# Minibinder design against the Campylobacter acetolactate synthase small subunit

Target, the small subunit of acetolactate synthase from Campylobacter: MKKKVIVLFVDNNPGVLARITLLFAQRGFNISSLTVSETCIENVSRISIVVDAKEEIITQVIKQSSKLVEVHCIHLPDETNMILKDLLLLKLYIKSCDRKKICLLADLYNAKMIDISDDSLILELVASPEIIDEYLEKMQEFEILEQTRTGITAMERGVVNFHCNL

Starting binder: SERRRRIRRALRAARFRLRFFTALEARLEAALEQSGGDDPRDEAIRNILRIARAAIRNLRRQIRYYQRALRS

Folding the sequences together gives this model.
């Protein structure tokens, strides 16, 4: 049940994500989240993978992934010392009787109302994935027209030295 | 403006991610086609494919929203 985050720094080649995820599939464990983003280093991408797996299996996948020419380094953030964030955009249909409750729930979670019209509104929430999941559960009583999440970004606090072949 | 710059950055990031997930989807579909359905790895591949497809849908929605926001 405990989820682990693996961060990989790779060449900016879209095929590399497929190669890495197929190594994970060979071990038969569950991936719950994948993100990819640019870095401040040209032609280097940051991949974040959230998995539910035993540490020994994760070690095997890291060893195999590190053999790929496209992988520059792999980092396992300390779970007790990392920031996890996601961004939710949530569009709701407004009924007049619901408006006050929606505003109260938004305030409780520090969600921001970024748009409002006669019959819809859009909320933005930047928070941990766990808090966004809780918010969505509470918002199920309303009519959700659209939702989108950018994916989990994870970063370990403090100065972290990991040696990359970049 | 600051709002427009932020939206343009978000749009570039969404398009960047879309490129990776569309490549992932294509590769996983090919892997399932080659297996014929009997490979024990197929369930793990299908799970990752579900993640990729959800990401693609979400990214396309984000791109539409940001494109509309830039036109206003």
């Amino acid at each position: 049940m405990k989820k682990k985050v693996i961060v990989l720094f790779v060449d900016n080649n879209p095929g590399v994500l497929a190669r890495i995820t197929l190594l994970f599939a060979q071990r038969g464990f569950n991936i719950s989240s994948l993100t990819v983003s640019e870095t401040c280093i040209e032609n280097v991408s940051r991949i974040s993978i959230v998995v539910d797996a035993k540490e020994e299996i994760i070690t095997q996948v890291i060893k195999q992934s590190s053999k790929l020419v496209e992988v520059h380094c792999i980092h396992l953030p300390d779970e007790t010392n990392m920031i996890l964030k996601d961004l939710l955009l949530l569009k709701l249909y407004i009924k007049s009787c619901d408006r006050k409750k929606i505003c109260l729930l938004a305030d409780l979670y520090n969600a921001k109302m970024i748009d409002i019209s006669d019959d819809s509104l859009i909320l933005e929430l930047v928070a941990s994935p766990e808090i966004i999941d809780e918010y969505l559960e509470k918002m199920q009583e309303f009519e959700i027209l659209e939702q989108t999440r950018t994916g989990i970004t994870a970063m370990e606090r403090g100065v972290v030295n990991f040696h990359c072949n970049l | 403006s600051e709002r427009r710059r932020r939206i343009r950055r978000a749009l570039r990031a969404a398009r960047f991610r879309l490129r990776f997930f569309t490549a992932l989807e294509a590769r996983l579909e090919a892997a399932l086609e080659q297996s014929g359905g009997d490979d024990p790895r197929d369930e793990a591949i299908r799970n990752i494919l579900r993640i990729a497809r959800a990401a693609i849908r979400n990214l396309r929605r984000q791109i539409r929203y940001y494109q509309r926001a830039l036109r206003s």

Nothing here has been measured: all structures and effects on binding are a model's predictions.

## 1. F16L/F20V/R61G

F16L/F20V/R61G is predicted to weaken binding sharply. In the starting binder's first helix, Phe16 lies against target Asn12, Val36, Ser37 and Glu38, while Phe20 covers target Asn12 to Pro14, Leu17 and Val36. Binder Arg61, in the second helix, only grazes target Gln147. The variant has no reliable docked position. Shrinking two neighbouring rings may cost packing, and glycine may loosen the helix, but these effects cannot be separated.

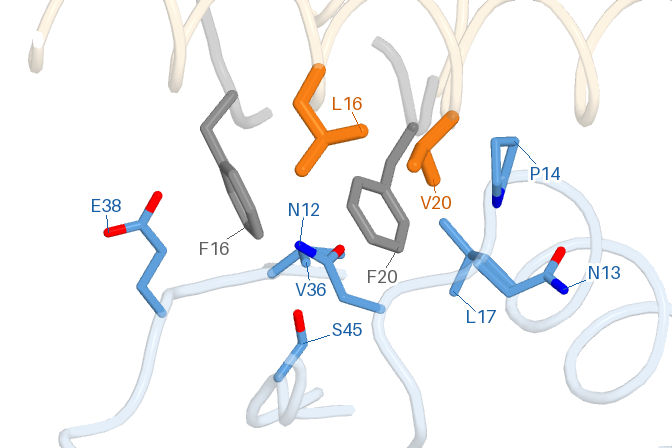
F16L and F20V near target Asn12, Pro14, Val36 and Glu38, with old side chains gray, new ones orange and target residues blue. The close-ups each come from a single predicted structure, whose polar contacts are dashed; the text counts only contacts that most of the models share.

## 2. R41F/A44L/Y65I

All told, the R41F/A44L/Y65I variant is predicted to bind the target more strongly. All three mutations sit in the binder's second helix. Phe41 keeps the arginine's contact with target Gln26 and adds Ala25. Leu44 keeps the alanine's contact with target Ala25 and reaches Gly28. Ile65 meets target Leu89 and Ile122, as the tyrosine did. More nonpolar cover at the end of the target's helix is a plausible explanation, though no mutation is tested alone. This variant becomes the working design.

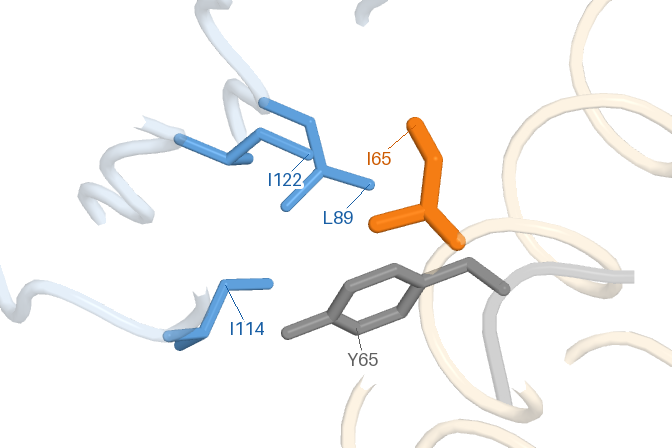
Y65I beside target Leu89, Ile114 and Ile122.

## 3. F16V/Y66F

Note that F16V/Y66F is expected to weaken the complex greatly. In the working design, Phe16 rests on target Asn12, Ser37 and Glu38. Binder Tyr66 lies on target Leu89 and Ile114 and hydrogen-bonds to Glu124. Valine has less reach than a ring, and phenylalanine lacks tyrosine's hydroxyl. Either loss could explain why the variant cannot be placed with confidence.

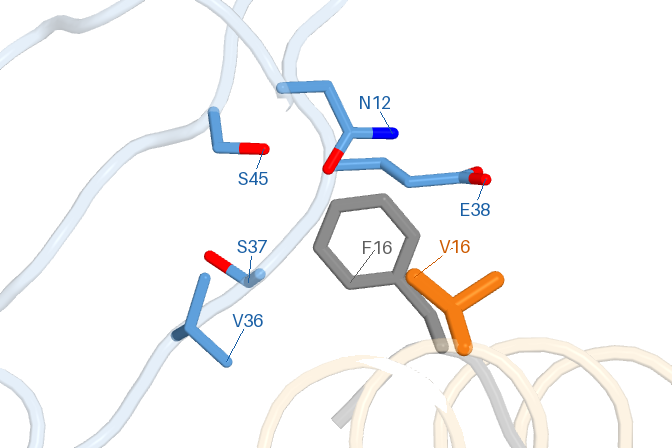
F16V beside target Asn12, Val36, Ser37 and Glu38.

## 4. R6D/R12Y/R17E

For the R6D/R12Y/R17E variant, we'd expect binding far weaker than the working design's. Binder Arg6 and Arg12 form salt bridges with target Glu124 and Glu38, respectively, and binder Arg17 hydrogen-bonds to the backbone of target Val36. The mutations remove three positive charges from the first helix and add two negative ones, plausibly a poor match for those glutamates. No dependable binding mode emerges.

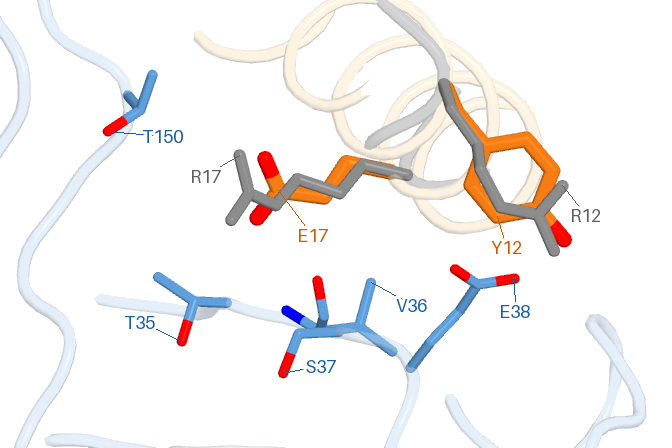
R12Y and R17E overlaid on the working design's pose, near target Val36, Glu38 and Thr150.

## 5. L24H/L28I/I65L

L24H/L28I/I65L severely weakens predicted binding. Binder Leu24 sits on target Leu17 and Ala18, and binder Leu28 on target Leu22, all along one target helix. Binder Ile65 meets target Leu89 and Ile122. Histidine brings polarity to a nonpolar patch, making it the likeliest culprit, but the two isomer swaps also alter side-chain shape. The variant's placement is too uncertain to show new contacts.

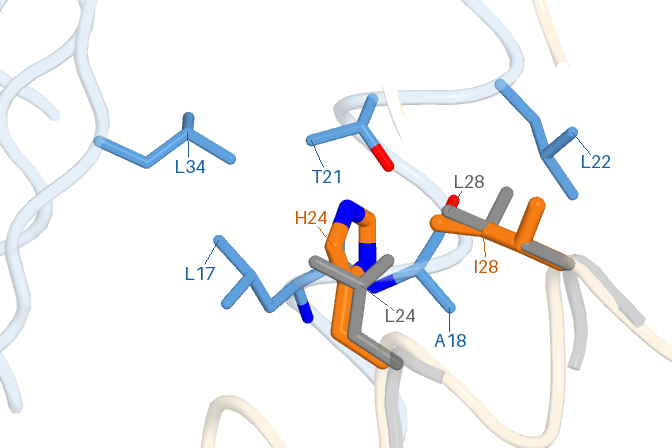
L24H and L28I overlaid on the working design's pose, near target Leu17, Ala18 and Leu22.

## 6. F20I/L24V

Overall, the F20I/L24V variant is predicted to bind much more weakly, with no convincing docked arrangement. Binder Phe20 and Leu24 share target Leu17 as a partner, with Phe20 also reaching target Pro14 and Val36. Both replacements stay hydrophobic but are smaller and beta-branched, which helices tolerate less well. Hydrophobicity alone therefore seems insufficient here.

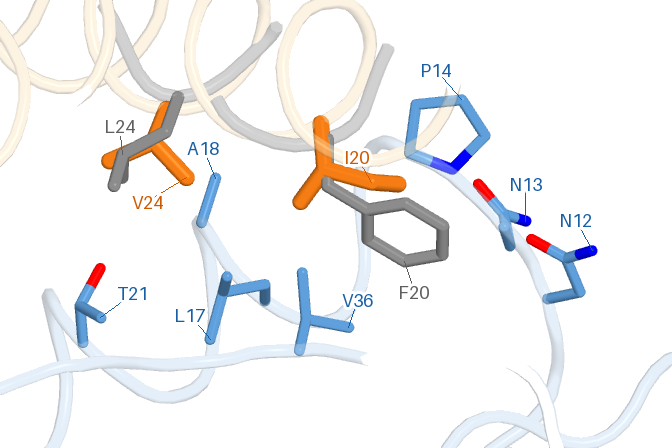
F20I and L24V near target Pro14, Leu17, Ala18 and Val36.

## 7. F41I/I48N

F41I/I48N is expected to leave the complex far weaker. Binder Phe41 covers target Ala25 and Gln26, while binder Ile48 fits against target Thr21 and Ile31. Asparagine would put an amide on that largely nonpolar surface, probably paying to shed water with little in return. The lost ring at position 41 may also matter, and the model finds no trustworthy fit.

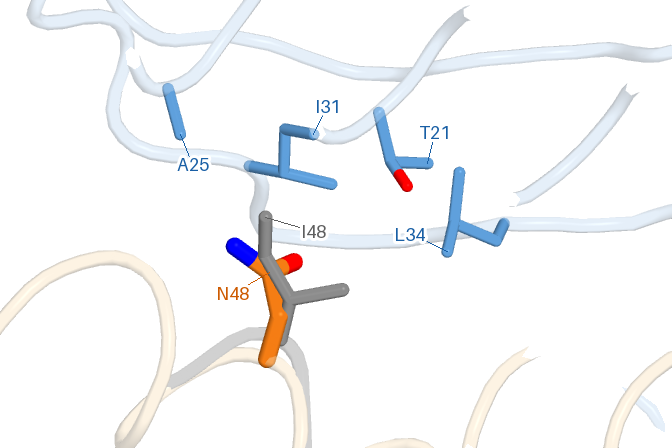
I48N overlaid on the working design's pose, near target Thr21, Ala25 and Ile31.

## 8. F20E/I51K

With F20E/I51K, we'd expect binding to fall well below the working design's. Binder Phe20 spans the target's Asn12 to Pro14 loop, Leu17 and Val36, and binder Ile51 lies against target Ile31 and Ser32. Two hydrophobic contact residues become charged together. Burying a charge can be costly, but without a credible model of this complex, neither mutation can be singled out.

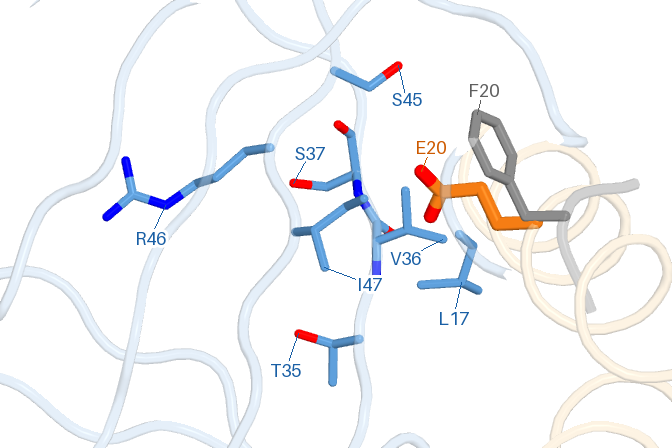
F20E overlaid on the working design's pose, near target Leu17, Val36 and Ser45.

## 9. F16H/F41Y

F16H/F41Y is predicted to weaken binding substantially. Both binder positions stay aromatic but become more polar, with position 16 facing target Asn12, Ser37 and Glu38, and position 41 facing target Ala25 and Gln26. Even so, the variant's docking is unresolved. The earlier contacts do not clearly explain such a large effect, though it suggests that at least one site needs more than just a ring.

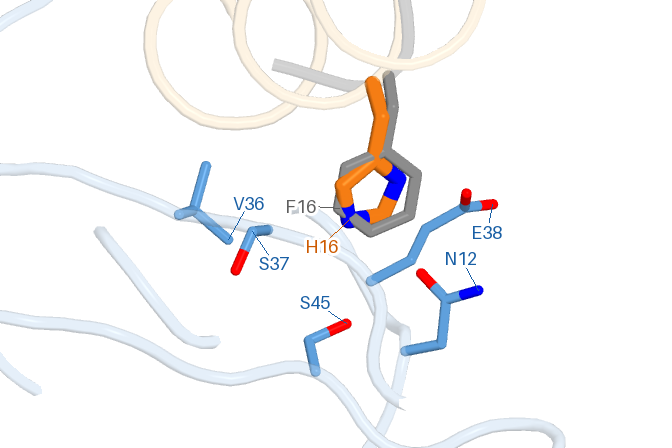
F16H overlaid on the working design's pose, near target Asn12, Ser37 and Glu38.

## 10. F16L/R19K

On balance, the F16L/R19K variant is modelled as binding far more weakly and has no secure position on the target. Binder Arg19 only brushes target Pro14, and lysine preserves its charge. Suspicion therefore falls on binder position 16, where leucine may not reproduce the broad, flat contact with target Asn12, Ser37 and Glu38. The lysine's contribution is not ruled out.

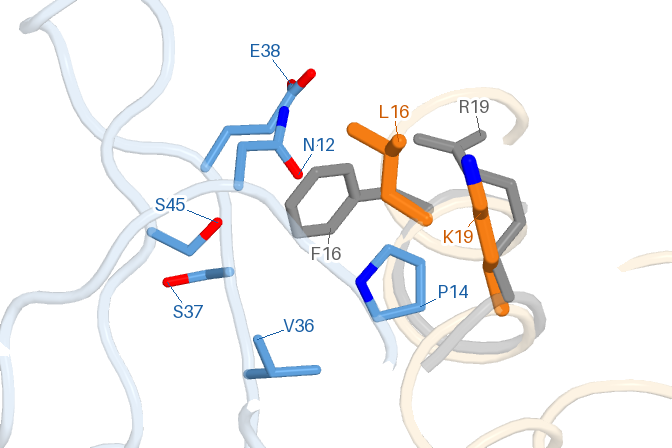
F16L and R19K overlaid on the working design's pose, near target Asn12, Pro14 and Glu38.

## 11. A23I/L24D

Note that A23I/L24D is expected to destabilize the complex severely. Binder Ala23 touches target Pro14, where isoleucine could be crowded. Aspartate at binder position 24 would set a short, charged side chain against target Leu17 and Ala18, whose side chains cannot compensate for it. Both explanations are inferences, since the variant does not dock convincingly.

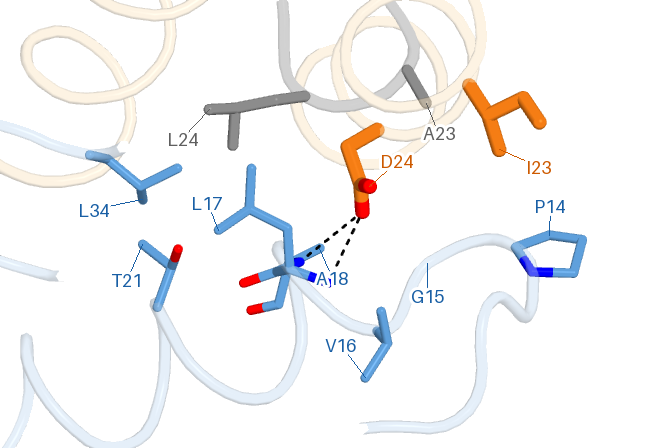
A23I and L24D near target Pro14, Gly15, Leu17 and Ala18.

## 12. R6K/R17P/S72Y

For R6K/R17P/S72Y, predicted binding is much weaker than the working design's. Lysine could in principle keep binder Arg6's salt bridge to target Glu124, and the binder's terminal Ser72 has only a glancing contact with target Asp115. Proline is the more obvious suspect: it removes binder Arg17's contact with target Val36 and probably distorts the first helix. No reliable structure of the complex is available to check this.

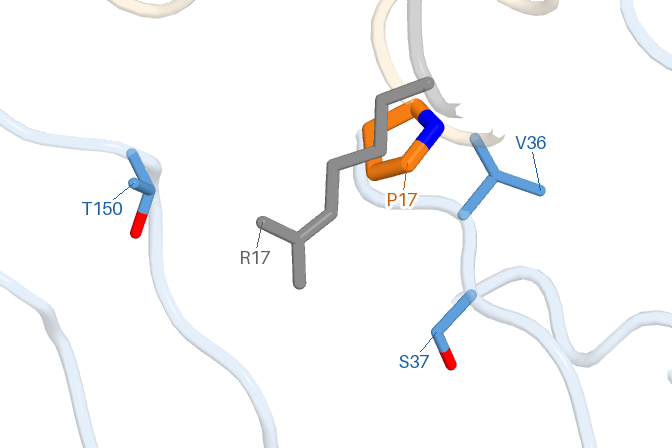
R17P overlaid on the working design's pose, near target Val36, Ser37 and Thr150.

## 13. F41S/I48N

F41S/I48N greatly weakens computed binding, leaving the binder's placement uncertain. Serine is too small to replace binder Phe41's cover over target Ala25 and Gln26, and asparagine again takes the place of binder Ile48 beside target Thr21 and Ile31. I48N is shared with variant 7, which makes it suspect, but both variants also give up Phe41.

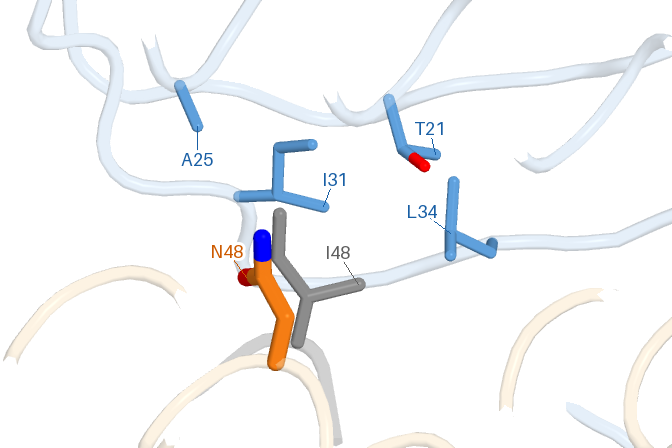
I48N overlaid on the working design's pose, near target Thr21, Ile31 and Leu34.

## 14. A23G/L44P

All told, the A23G/L44P variant is predicted to bind much more weakly. It does dock, but binder Gly23 retains only a trace of the contact with target Pro14, and binder Pro44 keeps target Ala25 while losing Gly28. Binder Phe41 also loses target Ala25, and binder Asn47 loses its hydrogen bond to target Asn30, although binder Arg27 gains target Gly15. The losses clustered around position 44 are consistent with proline disturbing the second helix.

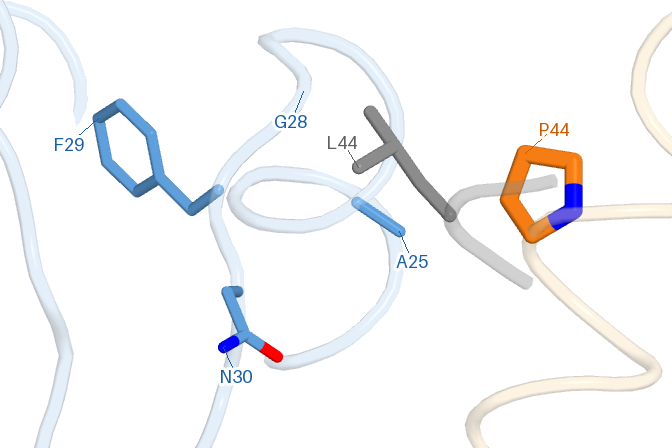
L44P beside target Ala25, Gly28, Phe29 and Asn30.

## 15. F20W/A23Y/N58D

F20W/A23Y/N58D is expected to weaken the complex considerably. Binder Trp20 keeps the phenylalanine's partners and adds target Val16, Ser45 and Ile47. Binder Tyr23 adds target Gly15 to Pro14, and binder Asp58 preserves the hydrogen bond to target Thr148. Elsewhere, binder Ile48 gains target Ala25, but binder Phe21 loses target Leu17 and binder Asn47 loses its bond to the target's Ile31 backbone. The larger rings may shift the binder, so added contacts need not mean a better fit.

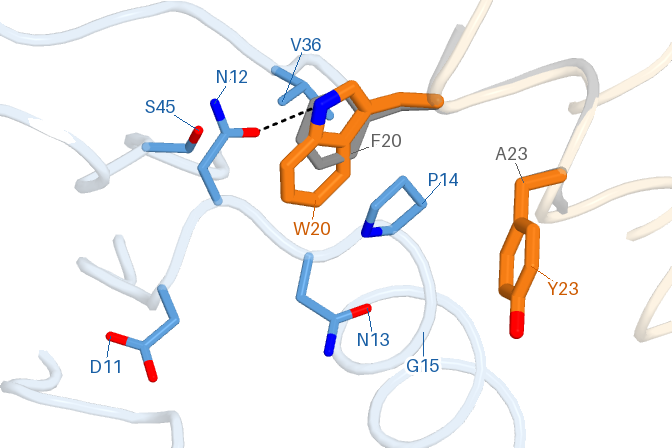
F20W and A23Y near target Asn12, Pro14, Gly15 and Val36.

## 16. R27D/L59A

For the R27D/L59A variant, we'd expect binding stronger than the working design's. Binder Asp27 touches target Ala18, as the arginine did, and binder position 59 has no persistent target contact before or after. Binder Arg17 exchanges its hydrogen bond to the target's Val36 backbone for contact with Thr150. These contacts do not explain the gain, though reducing the binder's large positive charge might help. Both mutations enter the working design.

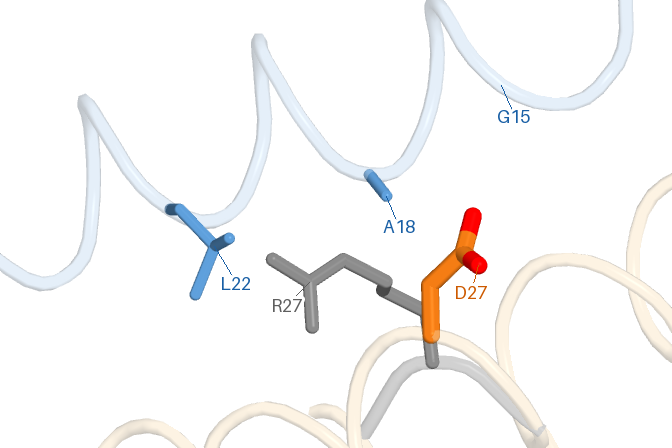
R27D beside target Gly15, Ala18 and Leu22.

## 17. R6Y/F20E

R6Y/F20E improves predicted binding. Binder Arg6 had a salt bridge to target Glu124 and touched Lys112, whereas Tyr6 lies against Glu124 and hydrogen-bonds to it. Binder Glu20 keeps target Val36 and hydrogen-bonds to Asn12, giving up the ring's contacts with Asn13 and Pro14. Binder Ala23 also loses target Pro14. Directed polar contacts may make up for the lost packing, though neither mutation is isolated, and both are kept. F20E also appears in variant 8, so that drop may reflect I51K or the different surrounding sequence.

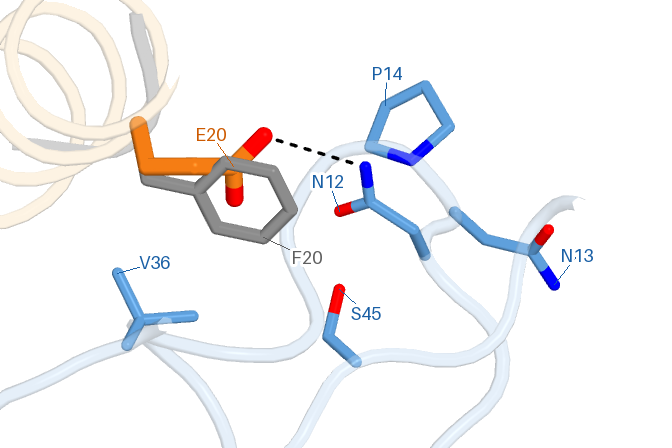
F20E beside target Asn12, Pro14 and Val36.

## The resulting design

The best design overall is variant 17: SERRRYIRRALRAARFRLREFTALEADLEAALEQSGGDDPFDELIRNILRIARAAIRNARRQIRIYQRALRS

It carries R6Y/F20E/R27D/R41F/A44L/L59A/Y65I. Its predicted binding is far stronger than the starting binder's, and its interface is modelled with confidence.

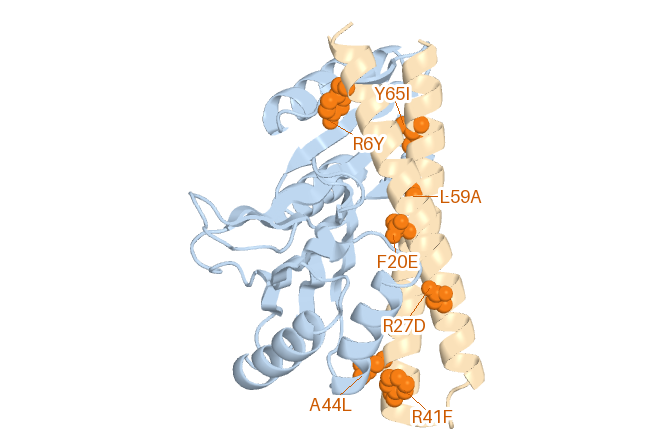
The final complex, with the target pale blue, the binder pale orange and side chains that differ from the start as orange spheres.

## What this target wants from a binder

The predictions favor nonpolar cover along the target's Leu17 to Gln26 helix and neighbouring Ile31, supplied by binder Leu24, Leu28, Phe41, Leu44, Ile45, Ile48 and Ile51. They also favor binder Phe16 against target Asn12 and Val36 to Glu38, since every variant replacing it fares far worse. Binder Ile65 and Tyr66 cover a second hydrophobic patch at target Leu89, Ile114 and Ile122.

Around these patches, the favored design supplies polar partners. Binder Tyr6 and Tyr66 hydrogen-bond to target Glu124, binder Arg12 pairs with target Glu38, and binder Asn47 bonds to target Asn30 and the Ile31 backbone. Binder Asn58 and Gln62 engage target Thr148 and the Arg149 backbone. Binder position 20 need not be aromatic, as a glutamate bonding to target Asn12 serves alongside Tyr6.

The predictions argue against proline or glycine within the helices, polar side chains at binder positions 24, 48 and 51, and extra bulk at positions 20 and 23 together. Because every variant combines mutations, these preferences are firmer as a pattern than for any single position.